# Exploring a nanobody interface with a stress protein

The target was a stress protein from Planctomycetales.

Target sequence: MAVQHMVWIRFKPEVSPERIRDHLDNLRSVRDRVPGVVELVIGENFTDRADGYTHGMIVTFNDRASLESYLPHPEHVKAAGPLRDDAQLMAMDIEH

Starting nanobody, with each chain numbered sequentially: QVQLVESGGGLVQAGGSLRLSCAASRRTPYIYETAWFRQAPGKEREFVAKIKWYDDSTTYGDSVKGRFTISRDKGKNTVYLQMDSLKPEDTAVYYCAADDFDVPGGYLDEYRYWGQGTQVTVSS

Structure prediction before any mutation:
């Protein structure tokens, strides 16, 4: 069963547009560096219904085991750690 | 679900040392930050020290800076608090707490996982 890992990202006010762009580039690169990622999309929120969350990311996996391997993977942690320093995050995972 | 277990507490003379451990009851594949807090009877919970897992950076409360050292063992998912030059004022129940990457705690600065605590008593 496919897994969708959904992340809402709210960058802190002091984070510059350049640093935001660097985070997005780092996150996009994880697709190619971590086995088991089927697809990764990330983009800027364009509506006003997200309670101040500014960006959204969806990562697709074939199964739960691939998500479980992704979370601790060194290339993911290299991107996610600094992101968590600069942003408030919320995540949800579903199967279909 | 992660459960945290503290150990290493006990009775020690002033000027002595103790090492506390915080172990996950099972593997936690992605912890962002682990912290120690302490609470003496009738007092509010006090921040002691914290460590970020991705880069090992540390922060200390003013009352323990220079005397306490937080560290972790990557192989065991265990965080340590080395307490040196202990004072009677350090007497408290010590709690470890942790947060993982995907928790919304970054906005509210609350830890999701808490241990049950270990007693440290420093006698004069």
């Amino acid at each position: 069963m496919a897994v969708q890992h959904m992340v809402w990202i709210r960058f802190k006010p002091e984070v510059s547009p350049e640093r935001i762009r660097d985070h997005l580039d780092n996150l996009r690169s994880v697709r190619d560096r971590v086995p088991g990622v089927v697809e990764l999309v990330i983009g800027e929120n364009f509506t006003d219904r997200a309670d101040g969350y500014t960006h959204g990311m969806i990562v697709t996996f074939n199964d739960r085991a691939s998500l479980e391997s992704y979370l601790p993977h060194p290339e993911h942690v290299k991107a996610a750690g600094p992101l968590r320093d600069d942003a408030q995050l919320m995540a949800m995972d579903i199967e279909h | 679900q992660v459960q945290l277990v503290e150990s290493g507490g006990g009775l020690v003379q002033a000027g002595g040392s103790l090492r506390l451990s915080c172990a996950a009851s099972r593997r936690t594949p992605y912890i962002y930050e682990t912290a120690w807090f302490r609470q003496a009877p009738g007092k509010e919970r006090e921040f002691v020290a914290k460590i970020k897992w991705y880069d090992d950076s540390t922060t200390y409360g003013d009352s323990v800076k220079g005397r306490f050292t937080i560290s972790r063992d990557k192989g065991k998912n265990t965080v340590y608090l080395q307490m040196d030059s202990l004072k009677p004022e350090d007497t408290a129940v010590y709690y470890c707490a942790a947060d993982d990457f995907d928790v919304p705690g970054g906005y509210l600065d609350e830890y999701r996982y808490w241990g049950q605590g270990t007693q440290v008593t420093v006698s004069s």

Every structure and outcome described here came from computational prediction, and none was measured.

## Trial 1

After the binder's aspartate 100 was changed to serine and phenylalanine 101 to tyrosine, predicted binding was about the same. Position 100 only grazed the target's Arg84 either way. The ring at 101 shifted from target Ala80 and Arg84 to Val77, Ala80 and Gly81. The starting design was kept.

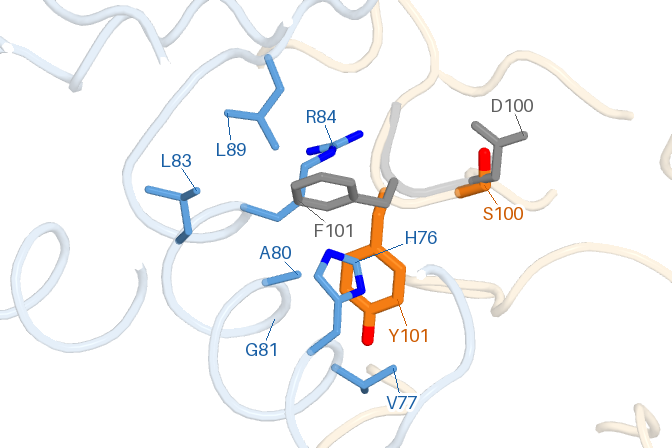
Ser100 and Tyr101 near target Val77, Ala80 and Arg84, with old side chains gray, new ones orange and target residues blue. Here and below, any dashes link polar atoms that lie close in one sampled model; some don't hold up in repeat predictions, and the text doesn't count them.

## Trial 2

Predicted affinity fell sharply following the substitutions tyrosine 32 to threonine and tyrosine 107 to aspartate. Tyr32 had rested against target Arg84 and hydrogen-bonded to Asp85, while Tyr107 had touched target Gln88. Shorter side chains may have lacked the reach, but the variant could not be placed reliably.

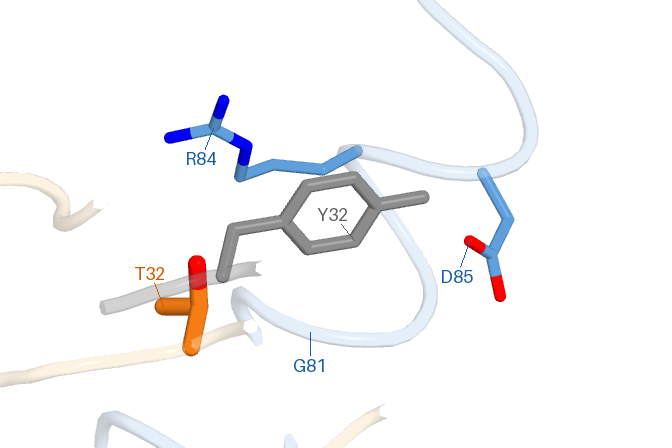
Tyrosine 32 to threonine, beside target Gly81, Arg84 and Asp85.

## Trial 3

With aspartate 102 changed to phenylalanine and valine 103 to lysine, the starting design was outperformed in predicted binding. In the binder's CDR3 loop, Asp102 had touched only target Ala91, whereas Phe102 spread across the strand residues Val7, Leu89, Met90 and Ala91. That nonpolar patch probably suited a ring better than a carboxylate.

Lys103 made a backbone-to-backbone hydrogen bond with target Leu89, although its positive charge sat near target Arg84. Either substitution could have helped, and both were carried forward.

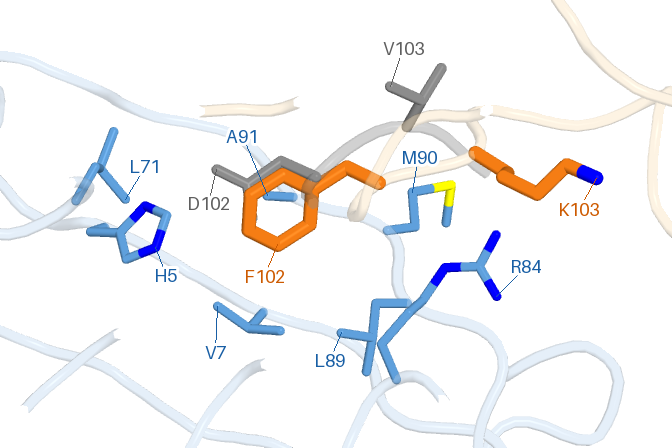
The new Phe102 and Lys103 with target Val7, Arg84, Leu89, Met90 and Ala91.

## Trial 4

Under aspartate 100 to glutamate and phenylalanine 102 to tyrosine, predicted affinity held about steady. Glu100 preserved a backbone hydrogen bond to target Arg84. Tyr102 covered the same strand patch and added a hydrogen bond to target His5, without evident net benefit. Neither was kept.

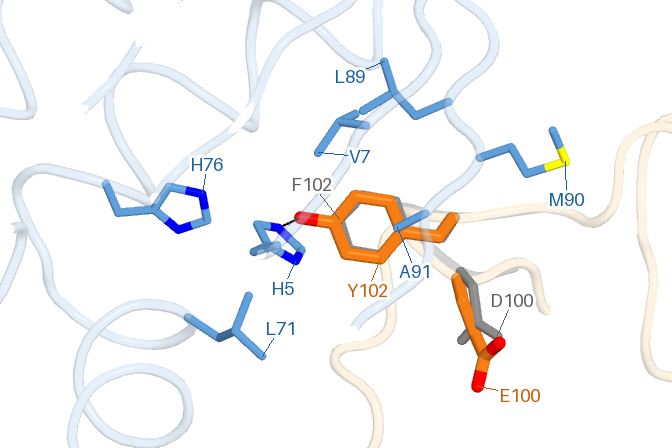
The new Glu100 and Tyr102 with target His5, Val7 and Leu89.

## Trial 5

Changing tyrosine 54 and phenylalanine 101 both to glutamate seemed highly unfavorable to modelled binding. The rings had lain along a target helix, Tyr54 on Gly81, Pro82 and Asp85, and Phe101 on Ala80, Gly81 and Arg84. No dependable complex emerged. Carboxylates were probably poor replacements for that packing, especially near the acidic target Asp85.

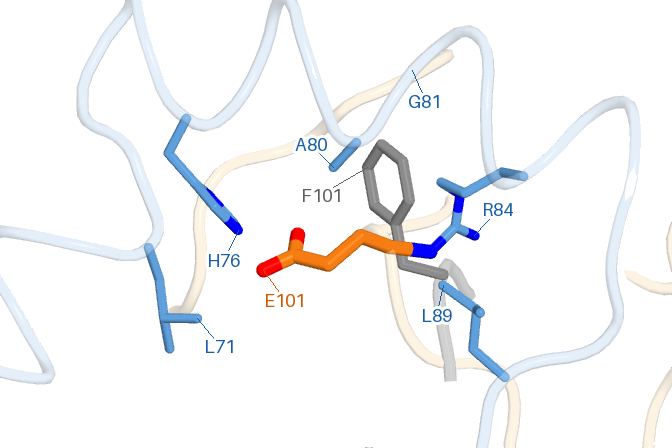
Phenylalanine 101 to glutamate, near target Ala80, Gly81 and Arg84.

## Trial 6

Under tyrosine 32 to glutamine and phenylalanine 102 to methionine, computed affinity moved far downward, and the binder's placement became uncertain. Glutamine can hydrogen-bond and methionine is nonpolar, but neither offers the flat ring that had met target Arg84 and Asp85 from position 32, or the strand patch from 102.

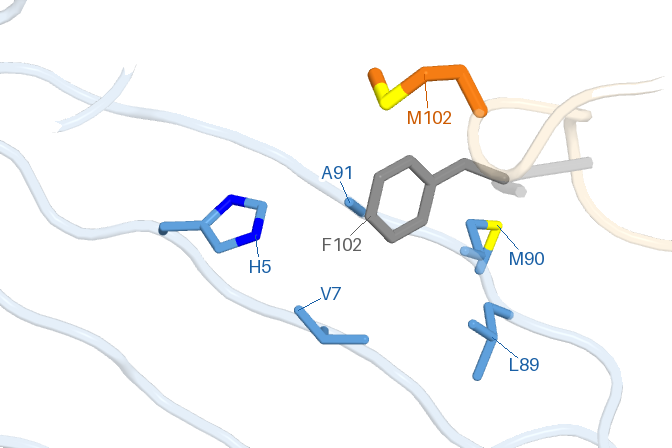
Phenylalanine 102 to methionine, overlaid on the earlier pose near target Val7, Leu89 and Met90.

## Trial 7

After tyrosine 30 to methionine and tyrosine 32 to arginine, both in CDR1, predicted binding was greatly reduced. Met30 kept the contact with target Leu71. Arg32 formed a salt bridge with target Asp85 but also approached the positive Arg84 next to it, so repulsion may have offset the attraction.

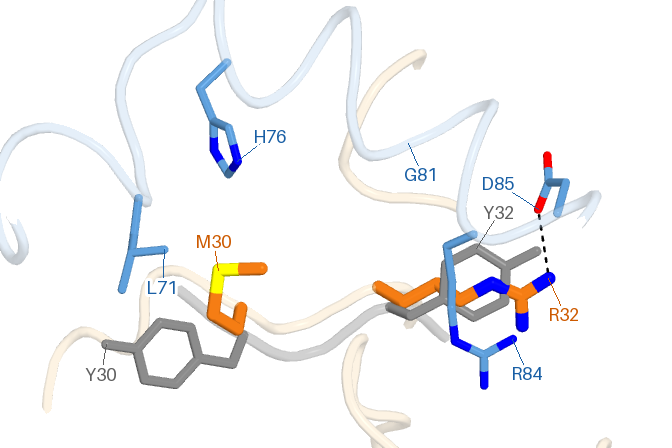
The new Met30 and Arg32 with target Leu71, Arg84 and Asp85.

## Trial 8

Relative to the best design so far, predicted affinity decreased following tyrosine 30 to arginine and phenylalanine 101 to glutamate. Arg30 still leaned on target Leu71. Glu101 gained a hydrogen bond to target His76 but gave up the ring's packing on Ala80, Gly81 and Arg84, plausibly a poor trade.

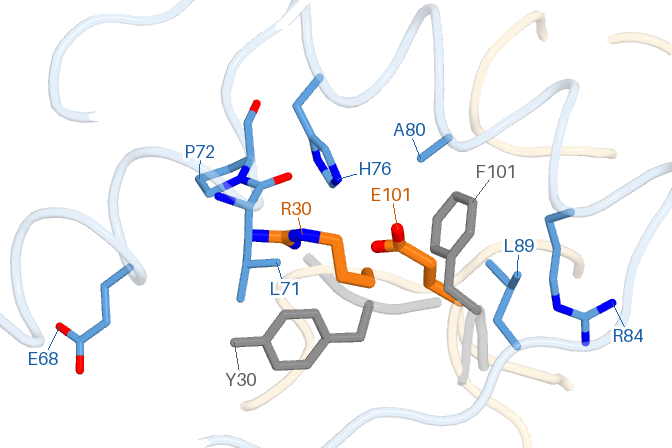
The new Arg30 and Glu101 with target Leu71, His76 and Arg84.

## Trial 9

Against a variant with tyrosine 32 to valine and leucine 108 to tryptophan, the best design so far remained much the better predicted binder. Leu108 had only brushed target Gln88, while Trp108 hydrogen-bonded to it and reached Lys12 and Ala87. However, Val32 lost the hydrogen bond to target Asp85, and binder Phe101 slipped off target Gly81 and Arg84. The losses along the helix apparently outweighed the gains.

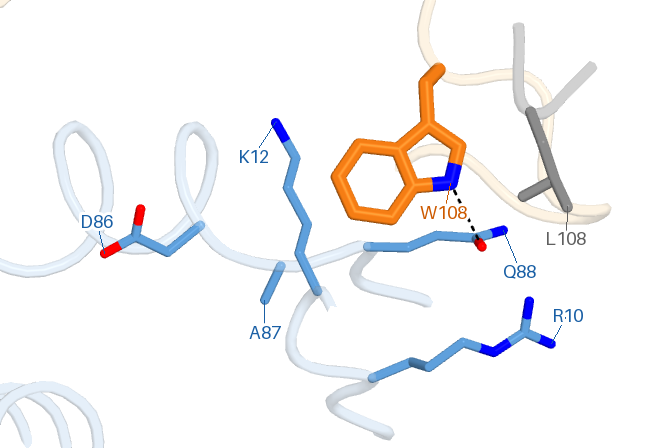
Leucine 108 to tryptophan, beside target Lys12, Ala87 and Gln88.

## Trial 10

Under proline 29 to tyrosine and tyrosine 32 to arginine, expected affinity went down steeply. Pro29 had touched Pro72 in a target loop, but the variant's contacts could not be trusted. The result fitted a growing suspicion that the binder depended on Tyr32.

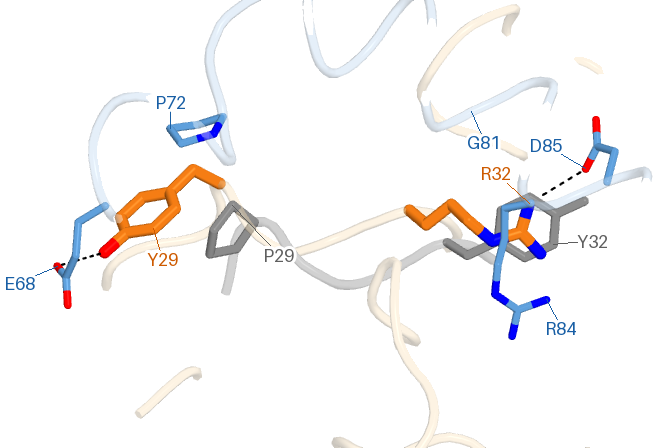
The new Tyr29 and Arg32 with target Pro72, Arg84 and Asp85.

## Trial 11

Combining tyrosine 32 to arginine with phenylalanine 102 to tyrosine appeared very unfavorable to predicted binding. Arg32 again paired with target Asp85 while sitting close to Arg84. Tyr102 hydrogen-bonded to target His5 but lost Val7 and Met90. Since Tyr102 had been tolerated in trial 4, Arg32 was the likelier cause.

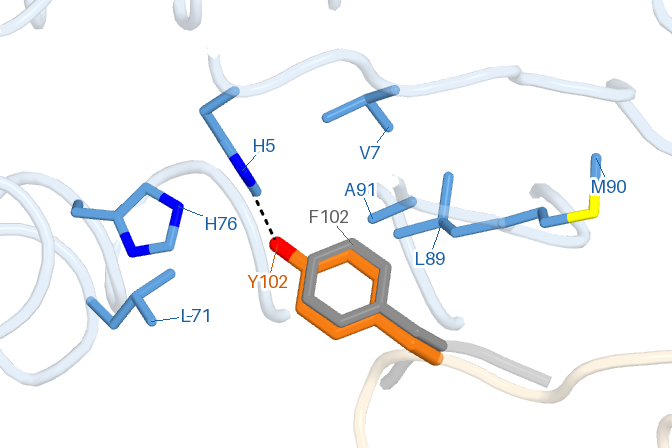
Phenylalanine 102 to tyrosine, near target His5, Leu89 and Ala91.

## Trial 12

Under phenylalanine 101 to serine and leucine 108 to tyrosine, modelled affinity moved downward. Ser101 retained the backbone hydrogen bond to target Arg84 but none of the helix packing, and Tyr108 found no lasting partner. Binder Phe102 also lost target Met90, and Lys103 its bond to target Leu89, suggesting that a ring at 101 helped seat its neighbors.

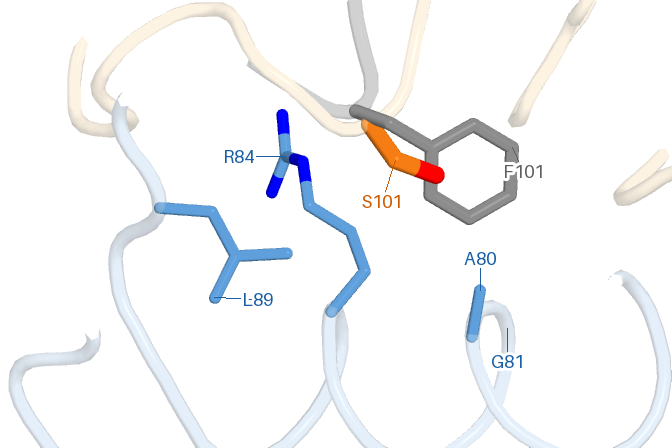
Phenylalanine 101 to serine, beside target Ala80, Gly81 and Arg84.

## Trial 13

After tyrosine 32 to lysine and phenylalanine 101 to tyrosine, predicted binding was much weaker, with no reliable arrangement of the two proteins. Tyr101 had been tolerated in trial 1, so suspicion fell on Lys32, which would replace a ring with a positive charge beside target Arg84.

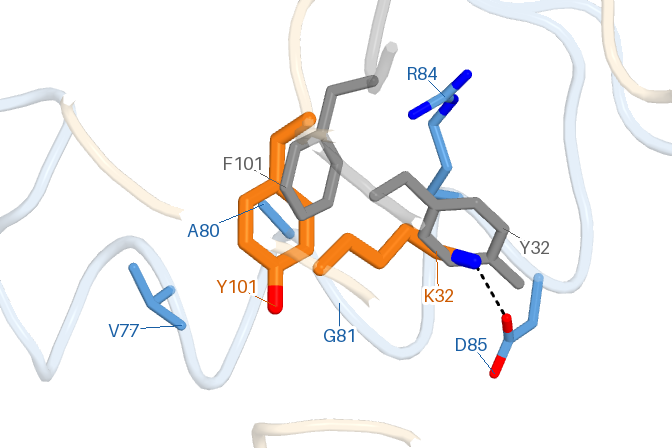
The new Lys32 and Tyr101 with target Ala80, Arg84 and Asp85.

## Trial 14

Computed affinity was roughly maintained following proline 29 to tyrosine and phenylalanine 102 to tryptophan. Tyr29 touched target Pro72 as proline had. Trp102 exchanged target Val7 for His5 while keeping Leu89, Met90 and Ala91, so the patch seemed to accept a larger ring without rewarding it. Neither substitution was retained.

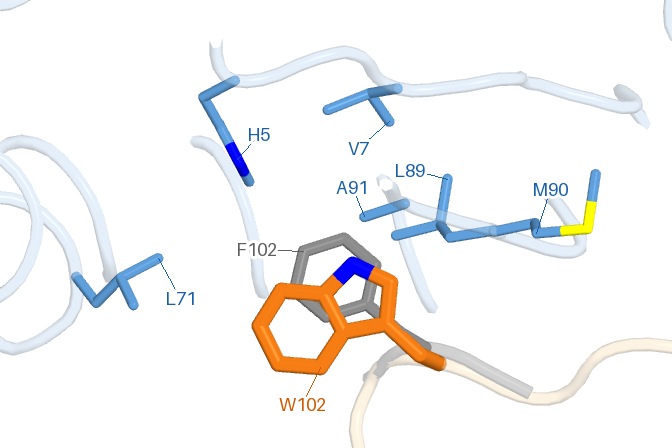
Phenylalanine 102 to tryptophan, near target His5, Leu89, Met90 and Ala91.

## Trial 15

Once aspartate 100 was changed to glutamate and phenylalanine 101 to tyrosine, the best design so far was surpassed in predicted binding. Both positions kept their backbone hydrogen bonds to target Arg84, and Tyr101 covered the same helix residues as before, so their own contacts did not explain the gain.

Next door, binder Phe102 added target His5 and Leu71, perhaps because the loop settled differently. Each substitution had appeared in other pairings without improvement, and neither could take sole credit. Both were carried forward.

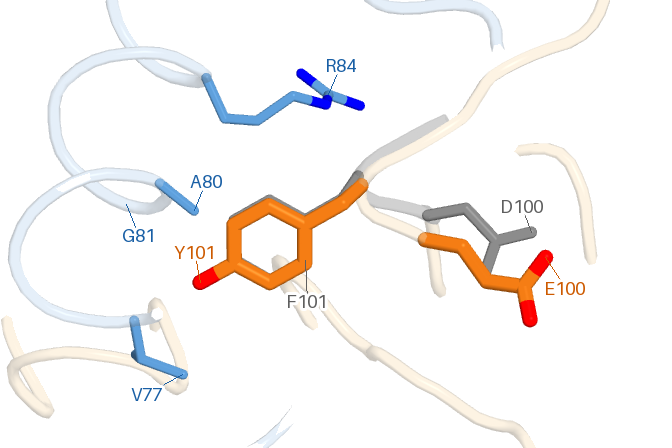
The new Glu100 and Tyr101 with target Val77, Ala80, Gly81 and Arg84.

## Trial 16

Under aspartate 56 to glycine and leucine 108 to aspartate, predicted affinity stayed about level. Position 56 made no consistent target contact in either form. Asp108 let go of target Gln88, and binder Phe102 lost target Leu71, suggesting that those contacts were dispensable. The pair was not adopted.

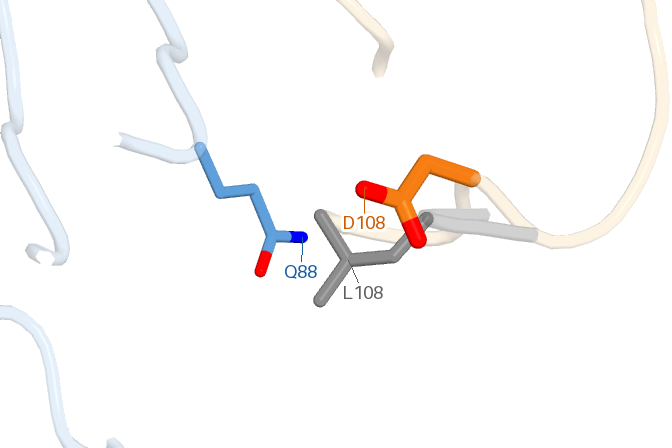
Leucine 108 to aspartate, beside target Gln88.

## Trial 17

Introducing tyrosine 54 to proline and tyrosine 101 to lysine looked strongly unfavorable to modelled binding. As in trial 5, two rings facing the helix were removed, including the one that hydrogen-bonded to target Asp85, and no convincing complex resulted. Proline may also have distorted the binder's CDR2 loop.

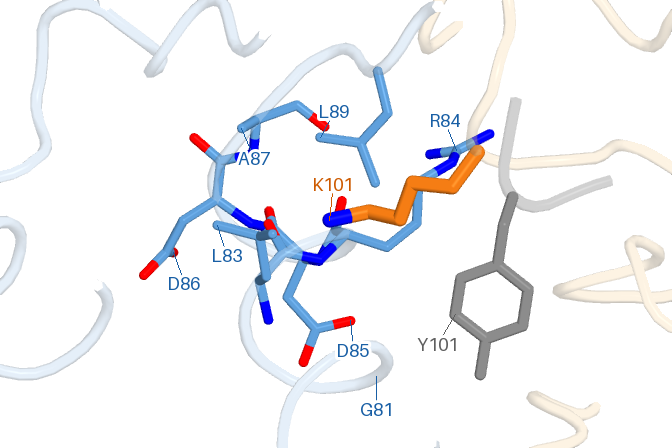
Tyrosine 101 to lysine, overlaid on the earlier pose near target Gly81, Arg84 and Asp85.

## Trial 18

Under lysine 52 to glutamate and lysine 103 to arginine, predicted affinity dropped a long way, leaving the binder's position unresolved. Lys52 had formed a salt bridge with target Asp85, so reversing its charge probably created repulsion. Arg103 preserved its charge and could in principle keep the backbone bond to target Leu89, though its effect was not isolated.

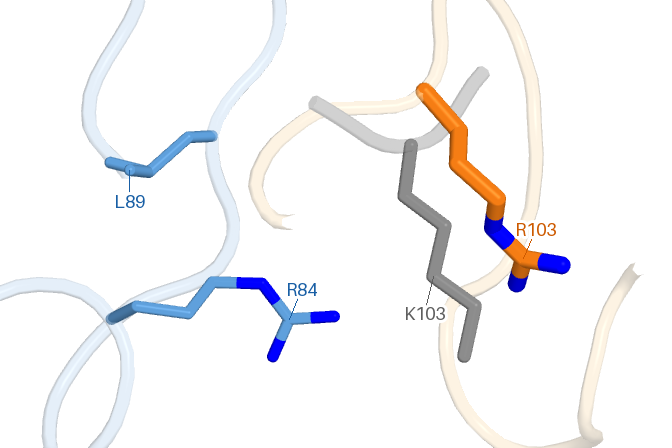
Lysine 103 to arginine, overlaid on the earlier pose near target Arg84 and Leu89.

## What the predictions favored

The best design overall came from trial 15. It carried Glu100, Tyr101, Phe102 and Lys103 and was predicted to bind far better than the start, with moderate confidence in its interface.

Final sequence: QVQLVESGGGLVQAGGSLRLSCAASRRTPYIYETAWFRQAPGKEREFVAKIKWYDDSTTYGDSVKGRFTISRDKGKNTVYLQMDSLKPEDTAVYYCAADEYFKPGGYLDEYRYWGQGTQVTVSS

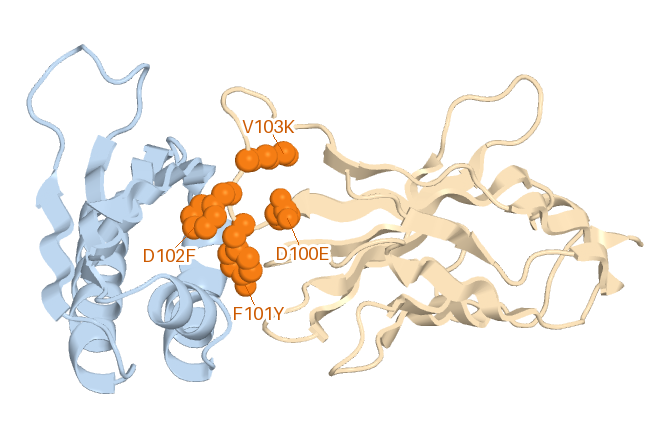
The final complex, with the target pale blue, the binder pale orange and the substituted side chains as orange spheres.

The predictions favored a binder that surrounded the target helix from Ala80 to Asp85. Binder Tyr32 and Tyr54 supplied both packing and hydrogen bonds to target Asp85, while an aromatic ring at 101 covered target Ala80, Gly81 and Arg84. Opposite charges completed the arrangement, with binder Lys52 facing Asp85 and binder Asp99 facing Arg84.

On the target's strands, they favored an aromatic side chain at binder position 102, alongside a backbone hydrogen bond from 103 to target Leu89. Binder positions 29, 56 and 108 looked more permissive.

Because substitutions came in pairs, these assignments remained inferences. The clearest things to avoid were replacing Tyr32, putting a small or charged side chain at 101, and removing Tyr54 or reversing the charge of Lys52. A new hydrogen bond or salt bridge never made up for a lost ring on the helix in these predictions.